# Shaping a nanobody against a MarR family regulator

How can a binder grip a surface where small nonpolar patches lie among amides, charged side chains and exposed backbone? Covering the patches also displaces water from nearby polar groups, which then need new partners. That is the problem posed by this site on a MarR family transcriptional regulator from Pseudomonadota.

Target sequence: MLIHCKRAYEPAMADDGQRFLVDRLWPRGVSHERLQAQWLKEVAPSNELRQWFDHRAERWDEFRQRYWRELAAQPRSLAPLRDALAAGPVTLVYGARDTGHNQAVALRDYLLAHPRRAA

Starting nanobody: QVQLVESGGGSVQAGGSLRLSCAASGQTLSEYSVGWFRQAPGKEREGVAALNPKYGWKYYADSVKGRFTVSLDNAKNTVYLQMNSLKPEDTALYYCAAQKRGGYIFLKESSYIYWGQGTQVTVSA

Folding the sequences together gives this model.
Amino acid sequence: MLIHCKRAYEPAMADDGQRFLVDRLWPRGVSHERLQAQWLKEVAPSNELRQWFDHRAERWDEFRQRYWRELAAQPRSLAPLRDALAAGPVTLVYGARDTGHNQAVALRDYLLAHPRRAA
Amino acid sequence: QVQLVESGGGSVQAGGSLRLSCAASGQTLSEYSVGWFRQAPGKEREGVAALNPKYGWKYYADSVKGRFTVSLDNAKNTVYLQMNSLKPEDTALYYCAAQKRGGYIFLKESSYIYWGQGTQVTVSA
Repeated sequence: MLIHCKRAYEPAMADDGQRFLVDRLWPRGVSHERLQAQWLKEVAPSNELRQWFDHRAERWDEFRQRYWRELAAQPRSLAPLRDALAAGPVTLVYGARDTGHNQAVALRDYLLAHPRRAA
Repeated sequence: QVQLVESGGGSVQAGGSLRLSCAASGQTLSEYSVGWFRQAPGKEREGVAALNPKYGWKYYADSVKGRFTVSLDNAKNTVYLQMNSLKPEDTALYYCAAQKRGGYIFLKESSYIYWGQGTQVTVSA
């Protein structure tokens, strides 16, 4: 199972597979056509959690735990990602400047730790 | 495998409307991502609109957003492209394409495997 995380401003590549934007807000200055990603706003962290985290790396461990609880509470929102992973590589696209402490990284880790169960 | 046949092309004056149809056989389109592409003479083929029926996602090129609408009629296994407020720049050969890859809709032609033969749309000034 191959999951990439990529900033919205990096070029899309063939090896990206299916691309999903996992931000609640659309990245500034990037058209839908140029981003080449499906917006999955429903899997993004809640506004409350995003605002609380405020890109503060010292809050990363708690952010990750709280975000994982949000994901576990809405498992149907993950269906498009799980369908795509069954078909090949996936790239989670995000806007944040911190490439190590963002929701795409936390979401990737969640999906790797909780693979789809057979129906 | 799925087979796609486009229809509904023709000539129209600027400001007019046309509806293209993409009829599918062999498989139901509800399990496919479906895209519309176009190629003007001397230009590369470009994505125009796309539909993922499973998740209800619709996607439009910036140049057609607000003027074109994509939809699916499951009973007829047919995807439509309603084109309003047509401009001479919309003149092109229009293709329907499909791919069985759940999870996303994409205006990138390399994402699609099954293609129709195209239908010509000509918009005169």

All structures here are generated by models, and all binding effects are predicted from them rather than measured. Numbering is sequential along each chain, not by an antibody scheme. Every substitution is in the binder, and each mutant is built from and compared with the best design so far. The starting nanobody has no reliably modelled position on the target.

## Mutant 1

What follows from W to F at position 57 in CDR2, with R to T at 101, G to E at 102 and I to R at 105 in CDR3?

Prediction: Affinity falls. Neither design docks convincingly, so contacts cannot explain the loss. The starting design stays.

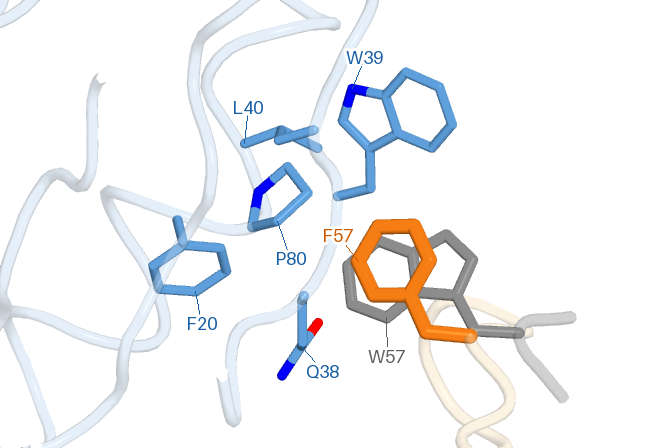
W to F at 57 near target F20, Q38, L40 and P80, with the old side chain gray, the new one orange and target residues blue. Each close-up shows one of several predicted models, with close polar atoms joined by dashes; the text counts only contacts that most of the models share.

## Mutant 2

What does G to E at position 103 do?

Prediction: The mutant binds worse and is set aside. A flexible CDR3 glycine gives way to an acid, but both placements are too uncertain to show why that matters.

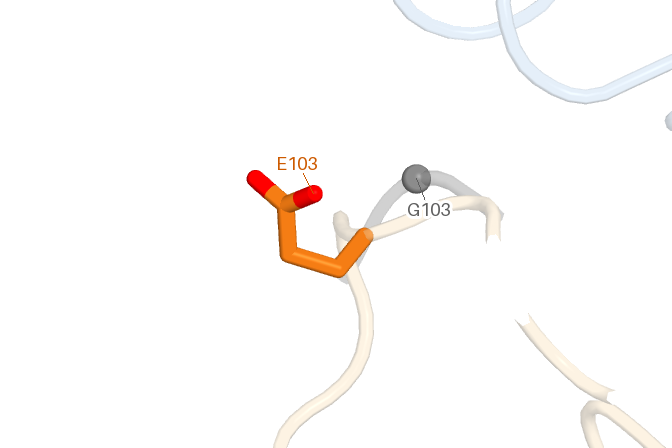
G to E at 103, with the old binder laid onto the new pose and no target residue close enough to draw.

## Mutant 3

How do F to Q at position 106 and K to L at 108 affect binding?

Prediction: Affinity rises, and both are carried forward. A credible pose emerges, in which Q106 hydrogen-bonds to the backbone of target G17 and L108 grazes target M13, A14 and Q36. An amide suits exposed backbone, and leucine suits nonpolar neighbors, so either may contribute.

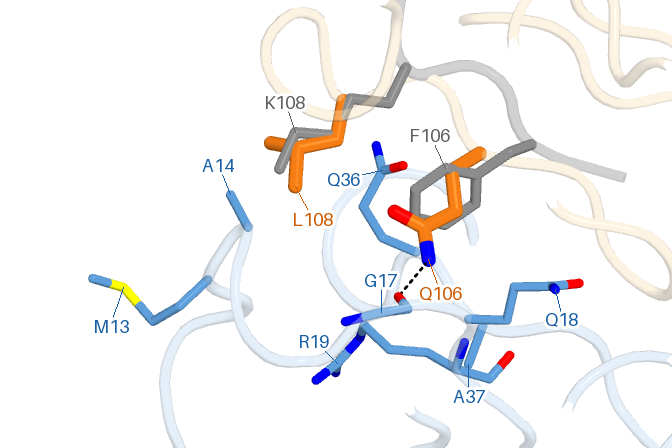
F to Q at 106 and K to L at 108, with target M13, A14, G17 and Q36.

## Mutant 4

What comes of N to Y at position 52, R to P at 101, Y to F at 104 and L to F at 107?

Prediction: This mutant binds better and becomes the best design so far. In CDR2, Y52 lies against target Q18 and hydrogen-bonds to it, where asparagine made no lasting contact. P101 gives up arginine's contact with Q18 and only brushes target A87.

F104 stays against Q18 but leaves target F20, and its backbone hydrogen bond shifts from Q18 to the backbone of target G17. F107 retains a backbone hydrogen bond to target Q36 and adds contact with target E33. Binder K54, I105 and L108 also settle against target D83, A14 and M13, respectively. Broader coverage may explain the gain, which belongs to the set as a whole.

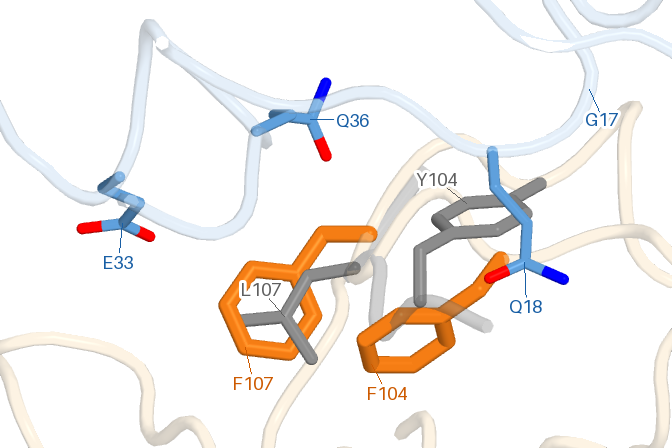
Y to F at 104 and L to F at 107, with the old binder laid onto the new pose, near target G17, Q18, E33 and Q36.

## Mutant 5

What happens with Y to H at position 52 and I to A at 113?

Prediction: Affinity rises, so both are kept. H52 preserves the hydrogen bond to target Q18 but loses tyrosine's packing, and binder K54 loses its packing against target D83. Neither residue at 113 touches the target consistently. The contacts do not explain the improvement.

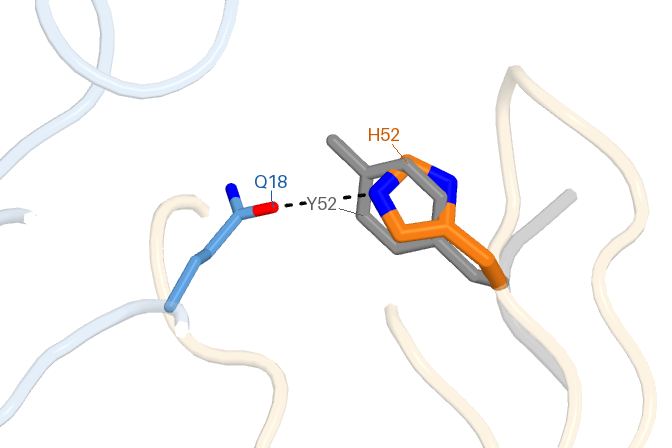
Y to H at 52, beside target Q18.

## Mutant 6

What is the effect of Q to P at position 99?

Prediction: The mutant binds better, and the proline stays. Neither residue makes lasting target contact, yet the rest of CDR3 shifts. I105 gains contact with target G17, F104 loses its backbone bond to G17 and its packing against target Q18, and Q106 loses a hydrogen bond to the backbone of target A37. Proline restricts backbone motion, so the benefit may come from loop shape.

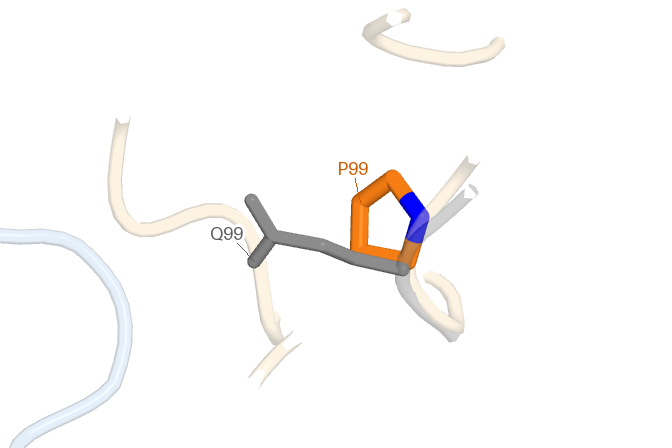
Q to P at 99, with no target residue close enough to draw.

## Mutant 7

How does the design fare with G to H at position 102 and Q to E at 106?

Prediction: Affinity falls sharply, and both are discarded. G102 had skimmed target G17, Q18, A87 and P89, while Q106 rested against target Q36 and A37. The mutant has no dependable pose. Histidine may crowd the loop, or glutamate may put an unpaired charge in the interface.

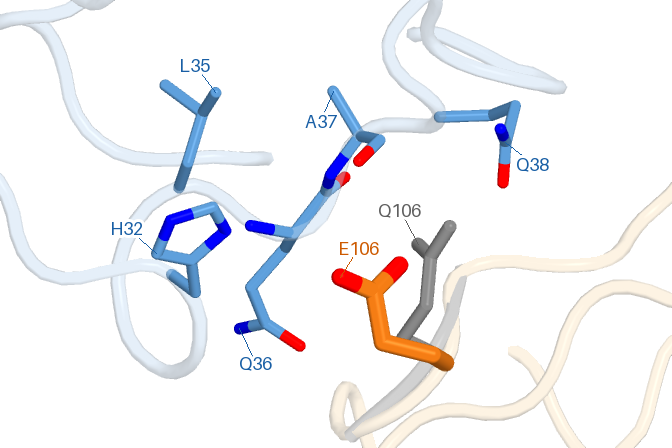
Q to E at 106, laid onto the earlier pose, near target H32, Q36, A37 and Q38.

## Mutant 8

What about I to R at position 105 together with Q to E at 106?

Prediction: This mutant binds much worse and is not kept. I105 had nestled against target A14, G17, R19 and Q36, and now the pose is uncertain. Arginine would bring positive charge near R19 in place of a compact hydrocarbon. Glutamate at 106 is also suspect, having appeared in the previous mutant, but neither substitution is tested alone.

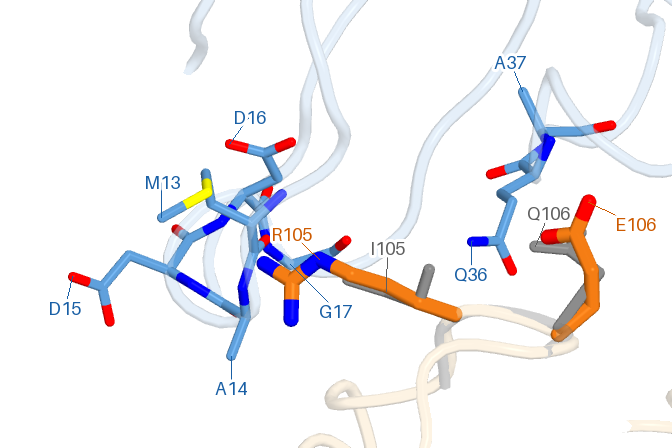
I to R at 105 and Q to E at 106, laid onto the earlier pose, near target A14, G17, Q36 and A37.

## Mutant 9

What results from Y to V at position 55, W to Y at 57, G to Y at 102 and Q to S at 106?

Prediction: Affinity falls steeply, and all four are dropped. Y55 had leaned on target P80 and hydrogen-bonded to target D83, while W57 covered target F20, Q38, L40 and P80. No reliable pose remains. Valine cannot make that hydrogen bond, and tyrosine offers less surface than tryptophan, although added bulk at 102 or shorter reach at 106 could matter too.

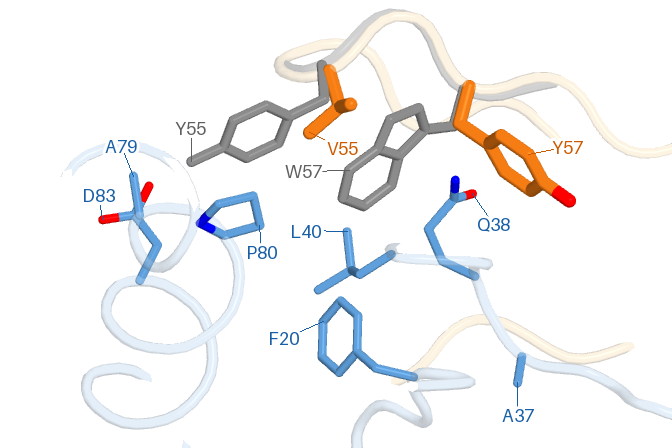
W to Y at 57 and Y to V at 55, laid onto the earlier pose, near target F20, L40, P80 and D83.

## Mutant 10

How does W to H at position 57 affect binding?

Prediction: The mutant binds far worse, so tryptophan stays. H57 hydrogen-bonds to target Q38 but gives up the packing across target F20, Q38, L40 and P80. Binder F104 and Q106 regain contacts with target Q18 and A37, while binder I105 leaves target A14. This single substitution suggests that the largely nonpolar patch needs a broad ring, which a small polar one cannot replace.

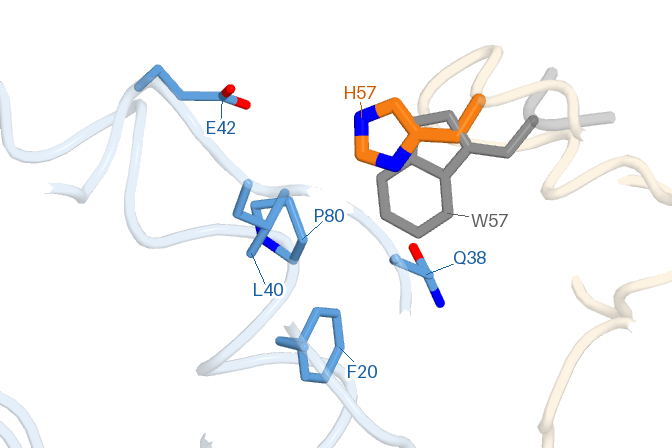
W to H at 57, near target F20, Q38, L40 and P80.

## Mutant 11

What does Y to R at position 55 do?

Prediction: Affinity falls by a wide margin, and tyrosine is retained. Arginine could in principle pair with target D83, yet the model no longer places the binder with confidence. Tyrosine probably fits because it does two jobs, laying its ring against target P80 while its hydroxyl reaches D83.

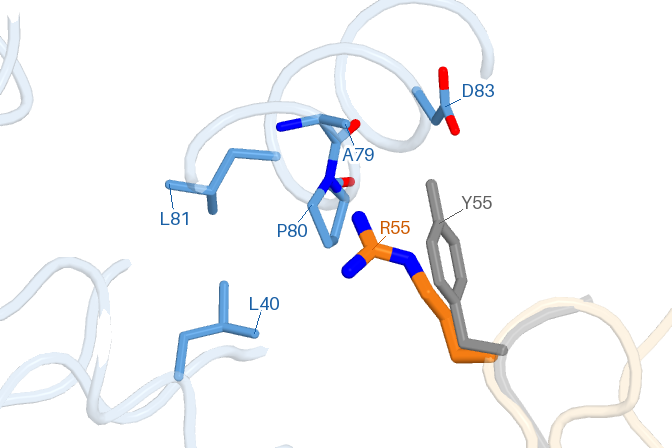
Y to R at 55, laid onto the earlier pose, near target P80 and D83.

## Mutant 12

What follows from H to Y at position 52 and S to E at 110?

Prediction: The mutant binds better and is now the best design so far. H52 had slipped to a glancing contact with target Q18, and tyrosine restores both packing and a hydrogen bond. E110, like serine, only grazes target A14. The recovered contact is a plausible cause, but mutant 5 improved with the opposite change at 52, so the accompanying substitutions or loop shape may matter.

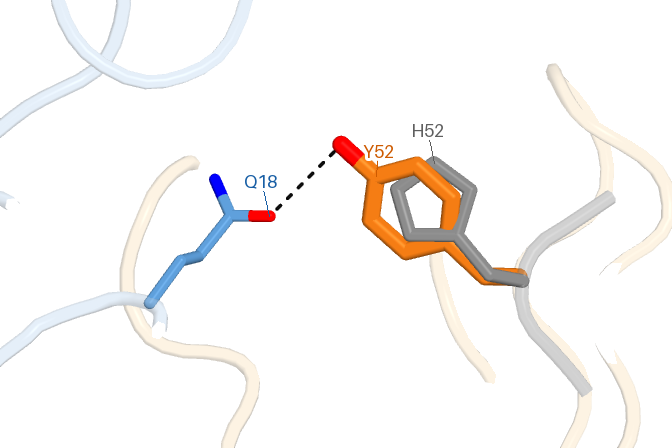
H to Y at 52, beside target Q18.

## Mutant 13

What comes of Y to H at position 59 and F to Y at 104?

Prediction: Affinity falls markedly, and neither is adopted. Y59 had rested against target Q38 and hydrogen-bonded to it, whereas the shorter histidine makes no lasting contact. Y104 sits more firmly against target Q18 than phenylalanine did, but binder Y52 loses its hold on Q18 and binder I105 leaves target G17. The lost Q38 contact and competition for Q18 could both contribute.

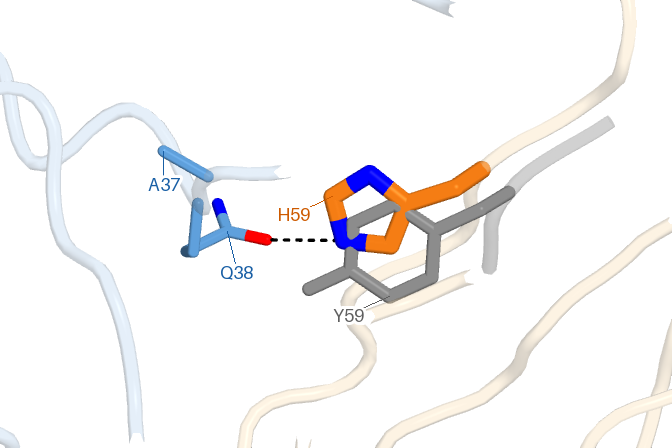
Y to H at 59, near target A37 and Q38.

## Mutant 14

How do Q to M at position 106 and L to V at 108 fare?

Prediction: This mutant binds much worse and is set aside. Q106 had lain against target Q36 and A37, and L108 against target M13 and A14, but the new placement is unreliable. Methionine lacks an amide for polar neighbors, and valine may be too short to reach its patch.

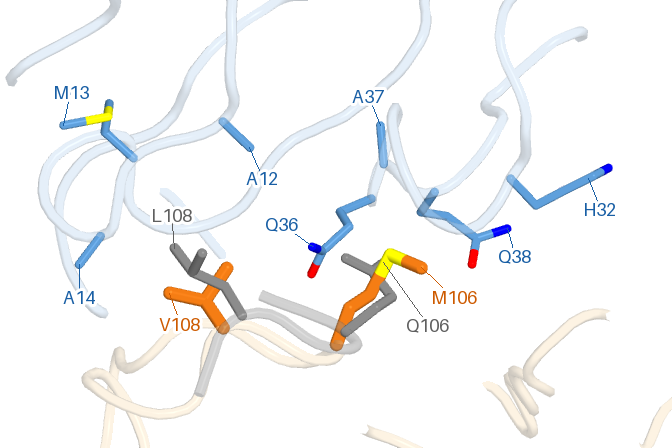
Q to M at 106 and L to V at 108, laid onto the earlier pose, near target M13, A14, Q36 and A37.

## Mutant 15

What is the effect of F to Y at position 107?

Prediction: Affinity falls greatly, so phenylalanine stays. F107 had its ring against target E33 and its backbone hydrogen-bonded to target Q36. With one added hydroxyl, the pose becomes uncertain. That group may lack room or lose water without finding a partner.

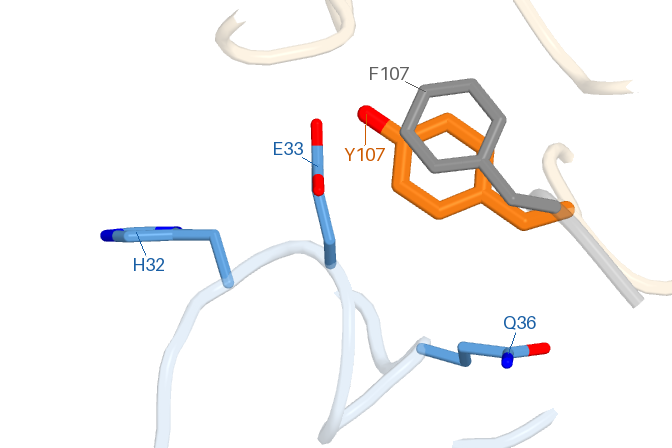
F to Y at 107, laid onto the earlier pose, near target H32, E33 and Q36.

## What this target wants

Mutant 12 is the best overall, with a confidently modelled interface and far better predicted binding than the start.

Final nanobody: QVQLVESGGGSVQAGGSLRLSCAASGQTLSEYSVGWFRQAPGKEREGVAALYPKYGWKYYADSVKGRFTVSLDNAKNTVYLQMNSLKPEDTALYYCAAPKPGGFIQFLEESYAYWGQGTQVTVSA

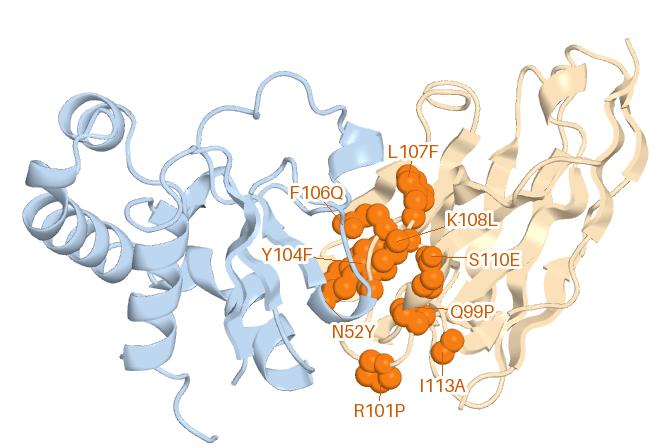
The whole final complex, with the target pale blue, the binder pale orange and side chains that differ from the start as orange spheres.

The predictions favor large aromatics in the binder's CDR2. W57 covers the target patch around F20, L40 and P80. Y52, Y55 and Y59 each combine packing with a hydrogen bond, to target Q18, D83 and Q38, respectively. Binder K54 adds a salt bridge to D83.

In CDR3 they favor nonpolar I105 against target A14, G17 and R19, neutral Q106 against target Q36 and A37, F107 against target E33, and L108 against target M13 and A14. Binder P99 seems to help indirectly. Framework D62 makes a backbone hydrogen bond to target E33, though it also brings like charges close together.

The clearest things to avoid, each predicted to be very costly alone, are histidine at binder position 57, arginine at 55 and tyrosine at 107. Charge at 105 or 106, bulk at 102 and shorter side chains at 59 or 108 also look unfavorable, but those warnings rest on combined substitutions.